Changing an antibody against N-(5'-phosphoribosyl)anthranilate isomerase

Let us begin with an arginine. It sat on a helix of our target, N-(5'-phosphoribosyl)anthranilate isomerase from Rhodobacterales, and the starting antibody met it with an opposite charge, nonpolar side chains and a backbone hydrogen bond. All the structures and outcomes you will hear about were computed rather than measured, and real binding may differ.

Here is the target: MRLDRKAILSPCQTQWLDQVFSARAVAKGGVVRRAVRDTERMVGRAILASEVRRCGFHMVECGGQFIVICNDGEVQIVV

And here is the starting Fv: VH: EVQLVQSGAEVKKPGESLKISCKASGYTFTKHWIGWVRQMPGKGLEWMGIIRPANLNARYSPSFQGQVTISADKSISTAYLQWSSLKASDTAMYYCARLKPPAPENNYWGQGTLVTVSS VL: DIQMTQSPSSLSASVGDRVTITCQASQDVEIFLNWYQQKPGKAPKLLIYDADNLETGVPSRFSGSGSGTDFTLTISSLQPEDIATYYCQQILSIYKQTFGQGTKVEIK

Backbone model:
């Protein structure tokens, strides 16, 4: 069964996804923030989550934002 | 242009140490991963492990955990594969390759380093 | 570990033939499967990424299909320069990659 995510990505959507992973935080092992609304409009959460998982990173949703933690360490919610 | 240039062929004896290199150019070294692949004579490709130059953390295939060390030097954009004590069974071609998520347009492999271990 | 099994291990075909190589994963790998071509004495060359995307500069006679556990590489009309060994590779996680054992393609 084929996933549909590639069939629906325009050059603009592909560039958006590439920029998430091109951010300086990715190079330094930090944090990338993206609005949930923008993510759902551009590529959808499933596509972003799949790539985040493939890289061994983490993604959480908080206050209308997706927060991508470009670090493969264990995540613990302190508060 | 992206290039991965590997160190030259090695002829070694069992028990000797070895460190081979993979020098990257044409891109920001810390934005991507470098993987290592072994190919024994006449055999298929085997994934050995990967390093993230951004944090220098390496992960290994279970078959290679404890058998080799993968490392990198960010100041010269170079990744390394290292043995403390070579065995005859380490005779193989070793490739480095760049992995770039989410854009799998990466088609960059080093030219390979032939390692021959014989008594 | 995810095991990747290719079929056939080798094949021999005539120029112009349609060639089909399959790759079966022991677990669901979604679409995260690549195909490589390797000619003797050369590094592998990426042909297809993420199941069905043709890499830049790769002839259109190559195509990929599948998802989950069953994947196919197709050469619509075999050419003499396609003599090589072909490998699938799963990258469901970049930290746990696996290659198939390879399929050697020869001309009759």

That arginine was R54. Antibody residues carry HC or LC, for heavy or light chain, and unmarked residues are the target's. Numbering runs sequentially along each chain.

The first mutant combined HC P102T and LC E30F. The proline, in CDR-H3, had nestled among L17, D18, F21 and E51, and the glutamate, in CDR-L1, had formed a salt bridge with R53. Predicted binding was weaker, so the starting antibody remained the working design. No reliable pose emerged, but losing either a snug ring or a charge pair could have been responsible.

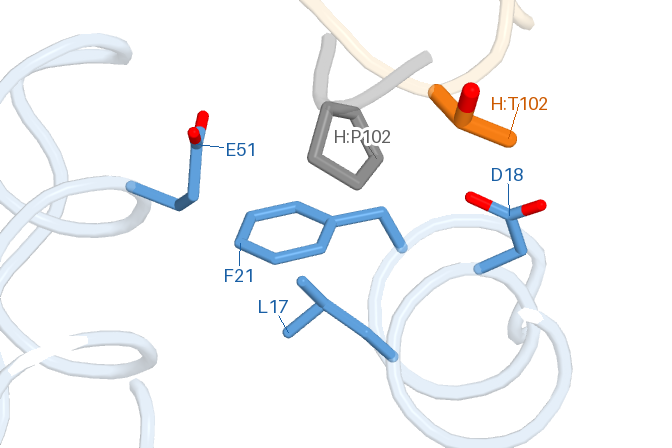
HC P102T is overlaid on the earlier pose, with the old side chain gray, the new one orange and target L17, D18, F21 and E51 blue. Dashes in these pictures mark polar contacts in a single prediction; the discussion ignores those that don't recur across predictions.

Next came HC W33L, HC R52L and LC F32D. The tryptophan had rested on C55 and F57, the arginine had touched F57 and hydrogen-bonded to the backbone of V26 and C70, and the phenylalanine had lain against S50 and R54. The calculation strongly disfavored this mutant and could not place it with confidence. Stripping away aromatic surface and hydrogen bond donors together was probably too costly.

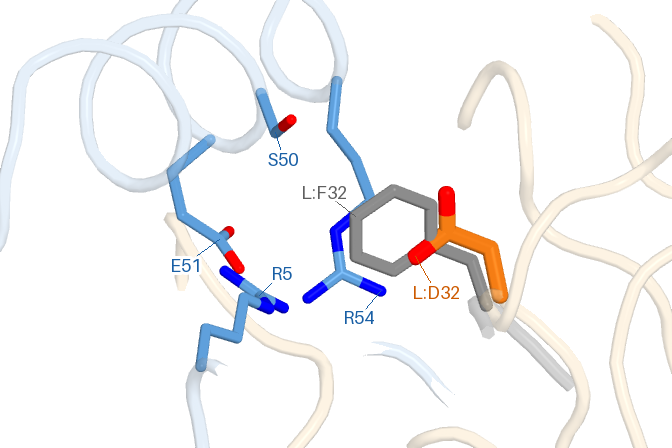
LC F32D is overlaid on the earlier pose near R5, S50, E51 and R54.

HC R52N and LC F32W revisited the arginine that reached V26, F57 and C70 and the ring that covered S50 and R54. Predicted affinity decreased sharply. With no dependable pose, we can only infer that asparagine was too short, tryptophan too bulky, or both.

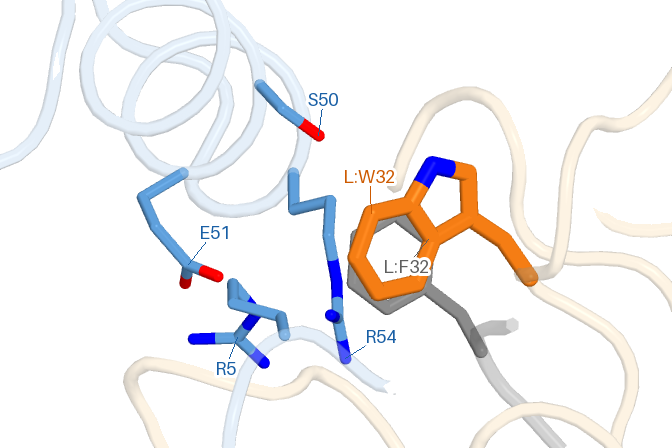
LC F32W appears with R5, S50, E51 and R54.

HC P102D then replaced the proline beside L17 and F21, while LC D50Y replaced a CDR-L2 aspartate paired with K6 and R54. Predicted binding was far weaker, and the pose uncertain. The new aspartate may have been repelled by D18 and E51, and tyrosine could not have kept the salt bridges.

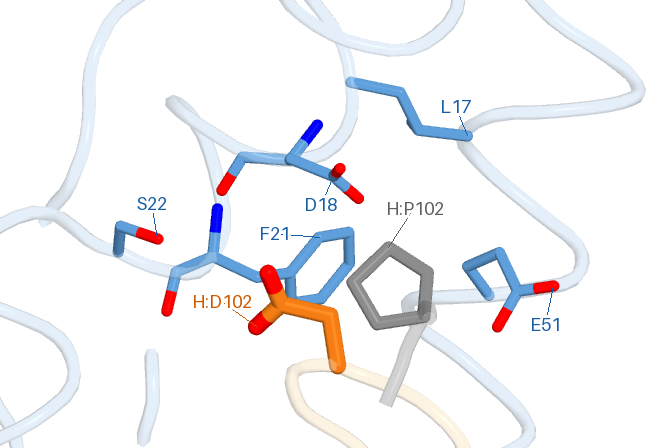
HC P102D is laid onto the earlier pose among L17, D18, F21, S22 and E51.

Another mutant carried HC N57D, HC P102N and LC D52L. The asparagine had only grazed D72, the proline had occupied its patch around F21, and the aspartate had lacked a steady partner. This set was heavily disfavored by the calculation. No trustworthy contacts emerged, though the missing proline and a negative charge near D72 were both plausible causes.

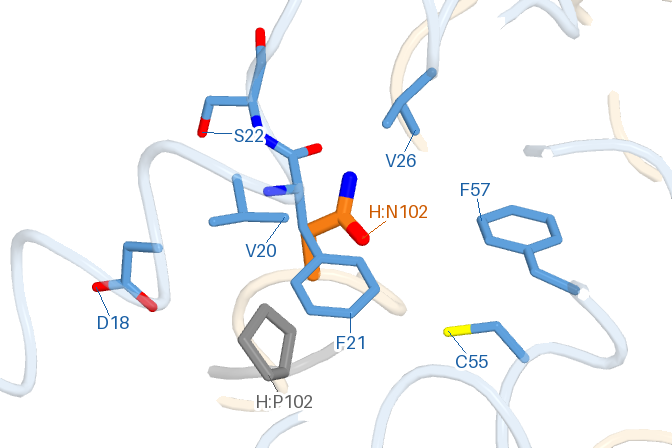
HC P102N is overlaid on the earlier pose, with target residues including D18, F21, C55 and F57.

What about LC E30D with LC Y95F? The glutamate had paired with R53, and the CDR-L3 tyrosine had brushed C55, G56 and D72. Predicted affinity decreased greatly, and the complex was left unresolved. Perhaps the shorter acid fell short of R53, or the tyrosine's hydroxyl mattered near D72.

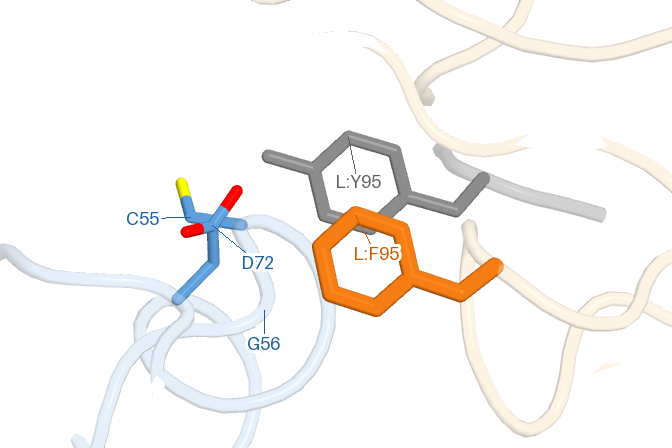
LC Y95F is shown beside C55, G56 and D72.

HC R59N and LC E30H changed residues that had formed salt bridges with D72 and R53, respectively. The result was much weaker predicted binding. There was no firm pose, but asparagine is neutral and histidine mostly so, which suggested a loss of charge complementarity.

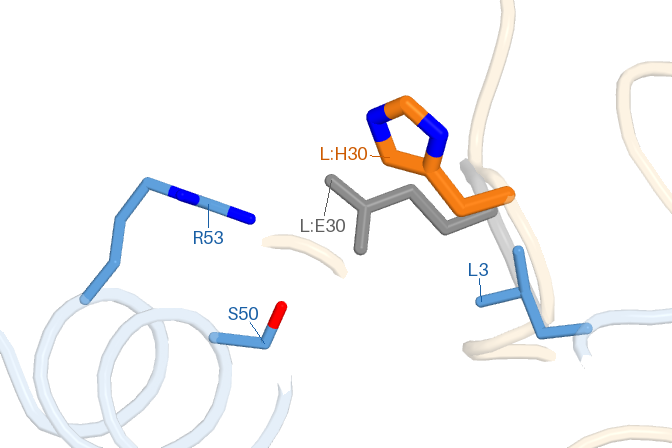
LC E30H is laid onto the earlier pose near L3, S50 and R53.

Still on the starting antibody, HC K31R was paired with LC D52T. The lysine, in CDR-H1, had hydrogen-bonded to the backbone of S22, while the aspartate had made no lasting contact. Predicted affinity increased, and this became the working design. Arginine kept the hydrogen bond and also leaned on S22 and A27, and elsewhere the backbone of LC I91 gained a hydrogen bond to R54. Threonine found no steady partner, so arginine's broader end seemed the likelier contributor, although neither change was tested alone.

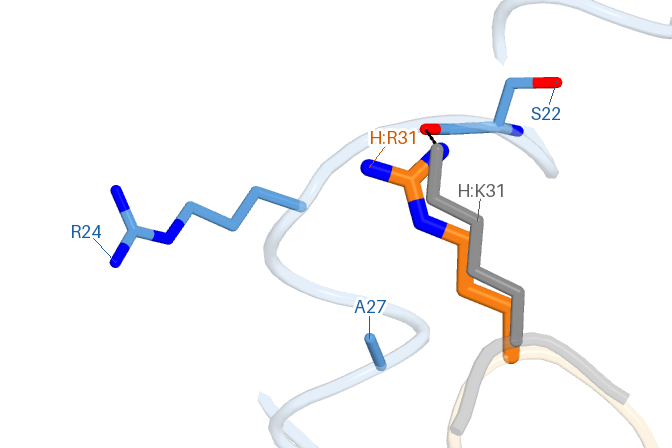
HC K31R appears with S22, R24 and A27.

On that background came HC P102M and LC D28Y. The proline had still touched L17, D18, F21 and E51, and the CDR-L1 aspartate had paired with R2. Predicted binding was far weaker. Methionine retained L17, F21 and E51 but lost D18, tyrosine only skimmed R2, and the bond from LC I91 to R54 disappeared. A flexible chain may have shaped the loop less well than proline, though the lost salt bridge could also have counted.

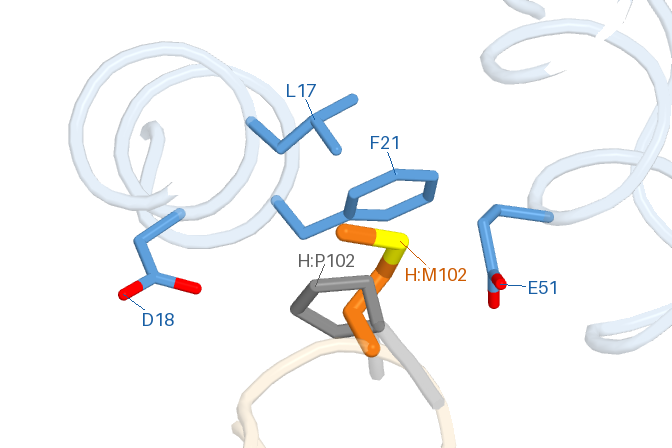
HC P102M is shown among L17, D18, F21 and E51.

The next changes were HC P101K, LC D28L and LC I94V. This proline had pressed against F21 and C55, and the aspartate had engaged R2. The isoleucine had covered R54 and C55, its backbone hydrogen-bonded to that of R54. The calculation disfavored the mutant by a wide margin and gave no clear pose. Putting a charge against a nonpolar patch was one likely cost, and trimming the isoleucine another.

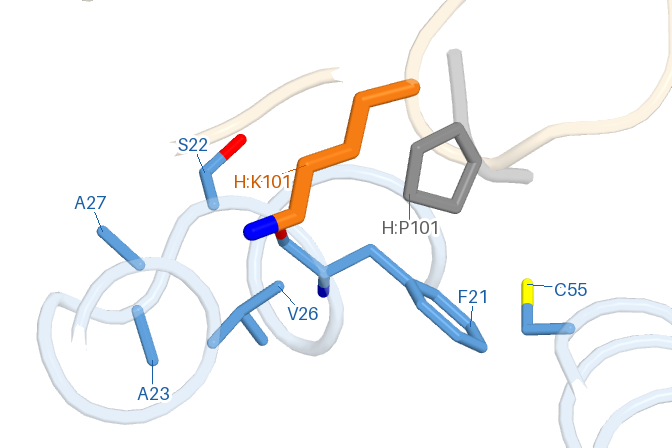
HC P101K is overlaid on the earlier pose, with target residues including F21, V26 and C55.

HC R52G and LC Y95L altered the arginine lying on F57 and bonded to V26 and C70, and the tyrosine that by now hydrogen-bonded to D72. Predicted affinity decreased. Glycine made no steady contact, leucine settled against G56, and the antibody shifted, so that HC R31 lost its bond to S22, HC P102 its contact with L17, and LC D28 its bridge to R2. The replaced side chains may have helped hold the whole interface in register.

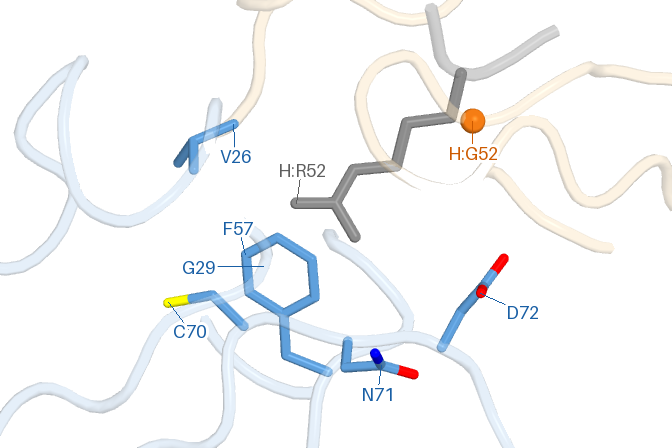
HC R52G appears with V26, G29, F57, C70, N71 and D72.

LC F32Y and LC I94T brought us back to R54, which both old residues had flanked, the ring also touching S50 and the isoleucine C55. Predicted binding became much weaker, with no reliable placement. Each change added a hydroxyl where a nonpolar surface may have fitted better.

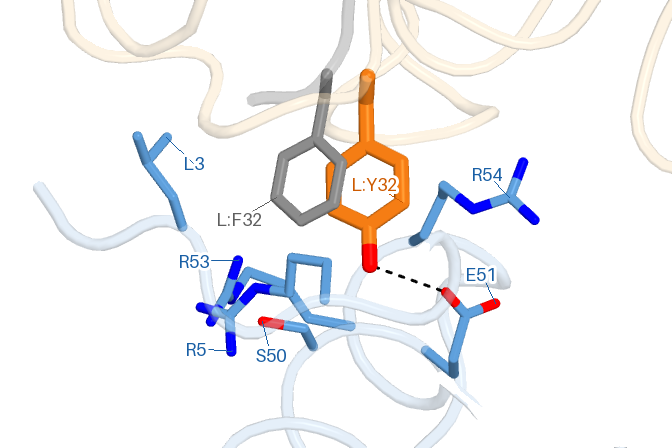
LC F32Y is shown with L3, R5, S50, E51, R53 and R54.

Then came LC D50E and LC S93M. The aspartate had bridged to K6 and R54 while sitting near the like-charged E51, and the serine had just reached R54. There was a large decrease in predicted affinity. The pose was too uncertain to say why, though a longer acid might have approached E51, or methionine might have crowded R54.

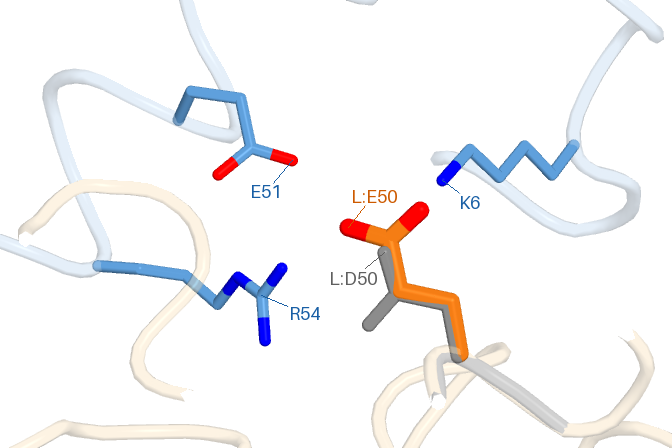
LC D50E is laid onto the earlier pose beside K6, E51 and R54.

HC W33Y and HC P102T exchanged the tryptophan over C55 and F57 and the proline by L17 and F21. The calculation strongly disfavored the pair and settled on no convincing arrangement. The smaller ring may have covered too little, and threonine lacked proline's rigidity.

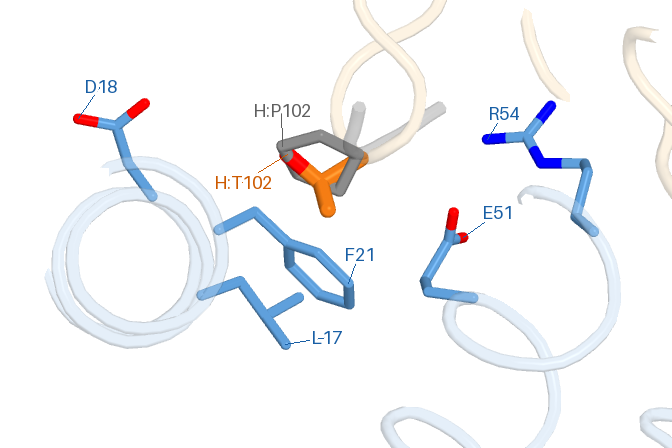
HC P102T appears among L17, D18, F21, E51 and R54.

HC N57K, in CDR-H2, and LC L92Y, in CDR-L3, replaced residues in glancing contact with D72 and R54, respectively. Predicted binding was stronger, and both changes joined the working design. Lysine formed a salt bridge with D72, while tyrosine lay against R53 and hydrogen-bonded to it through its own backbone. An opposite charge suits an aspartate and an aromatic face suits an arginine, so either could have helped.

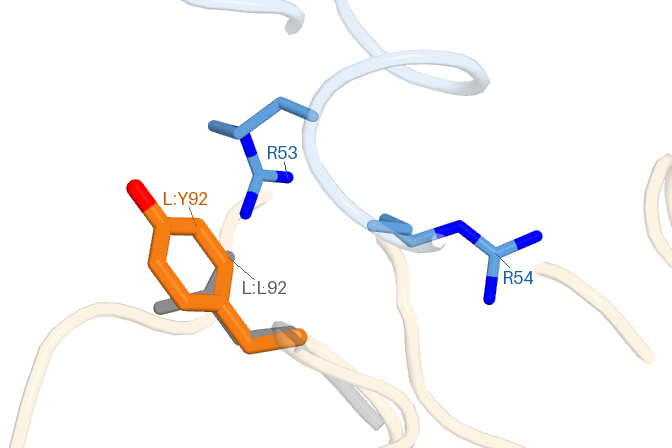
LC L92Y is shown beside R53 and R54.

To that design were added HC T30N, HC P101V and LC D28S. The threonine had grazed A27, the proline had rested on C55, and the aspartate had paired with R2. The calculation favored this mutant, and its changes were kept. Valine touched F21 as well as C55, asparagine still only grazed A27, serine had no steady partner, and HC R31 no longer leaned on A27. Better filling of the nonpolar patch may have outweighed the lost contacts, but the credit could not be separated.

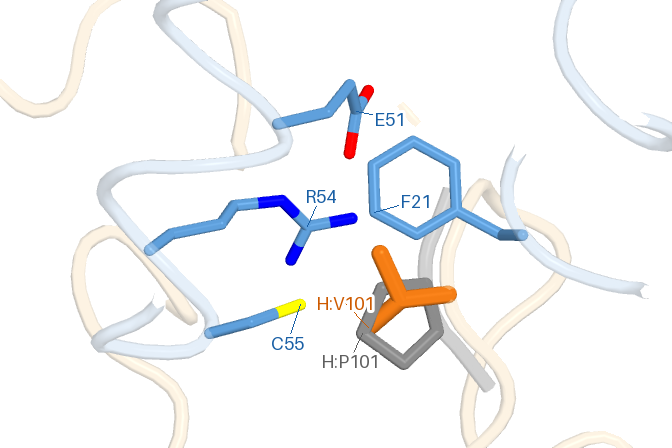
HC P101V appears with F21, E51, R54 and C55.

That mutant was the best overall, with far stronger predicted binding than the start and an interface modelled with moderate confidence. It carried HC T30N, HC K31R, HC N57K, HC P101V, LC D28S, LC D52T and LC L92Y.

Here is its sequence: VH: EVQLVQSGAEVKKPGESLKISCKASGYTFNRHWIGWVRQMPGKGLEWMGIIRPANLKARYSPSFQGQVTISADKSISTAYLQWSSLKASDTAMYYCARLKVPAPENNYWGQGTLVTVSS VL: DIQMTQSPSSLSASVGDRVTITCQASQSVEIFLNWYQQKPGKAPKLLIYDATNLETGVPSRFSGSGSGTDFTLTISSLQPEDIATYYCQQIYSIYKQTFGQGTKVEIK

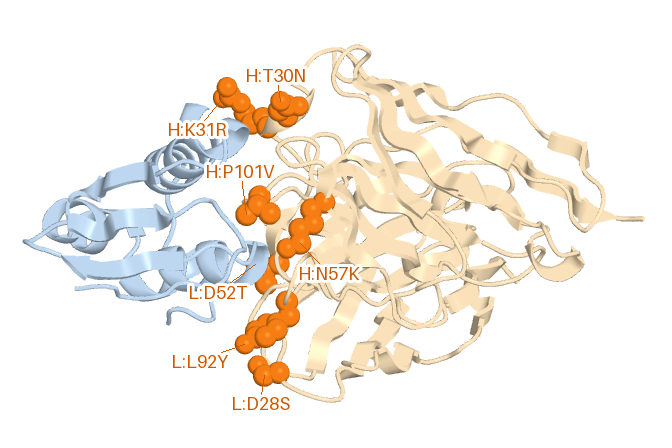
The whole final complex shows the target in pale blue and the antibody in pale orange, with side chains that differ from the start as orange spheres.

So what did this target want? Changes always came in groups, so each preference is an inference. Around R54, the predictions favored nonpolar side chains at LC F32 and LC I94, backbone hydrogen bonds from CDR-L3, and a nearby acid, ultimately HC E105. Across L17, F21, C55 and F57, they favored the broad ring of HC W33, a compact nonpolar residue such as HC V101, and the rigid HC P102.

Among polar partners, they favored the long HC R52 reaching the target's backbone, HC R31 at S22, and positive HC K57 and HC R59 facing D72, which also took a hydrogen bond from LC Y95. R53 was best served by the acid LC E30 and the aromatic LC Y92, while the short acid LC D50 ended up paired with R5. The bridge to R2 proved dispensable.

The predictions disfavored mutants that replaced HC P102 or LC E30, shortened HC R52, put charge on the nonpolar patch, or made LC F32 and LC I94 more polar, even through seemingly conservative swaps. They favored keeping that core and adding complementary contacts around it.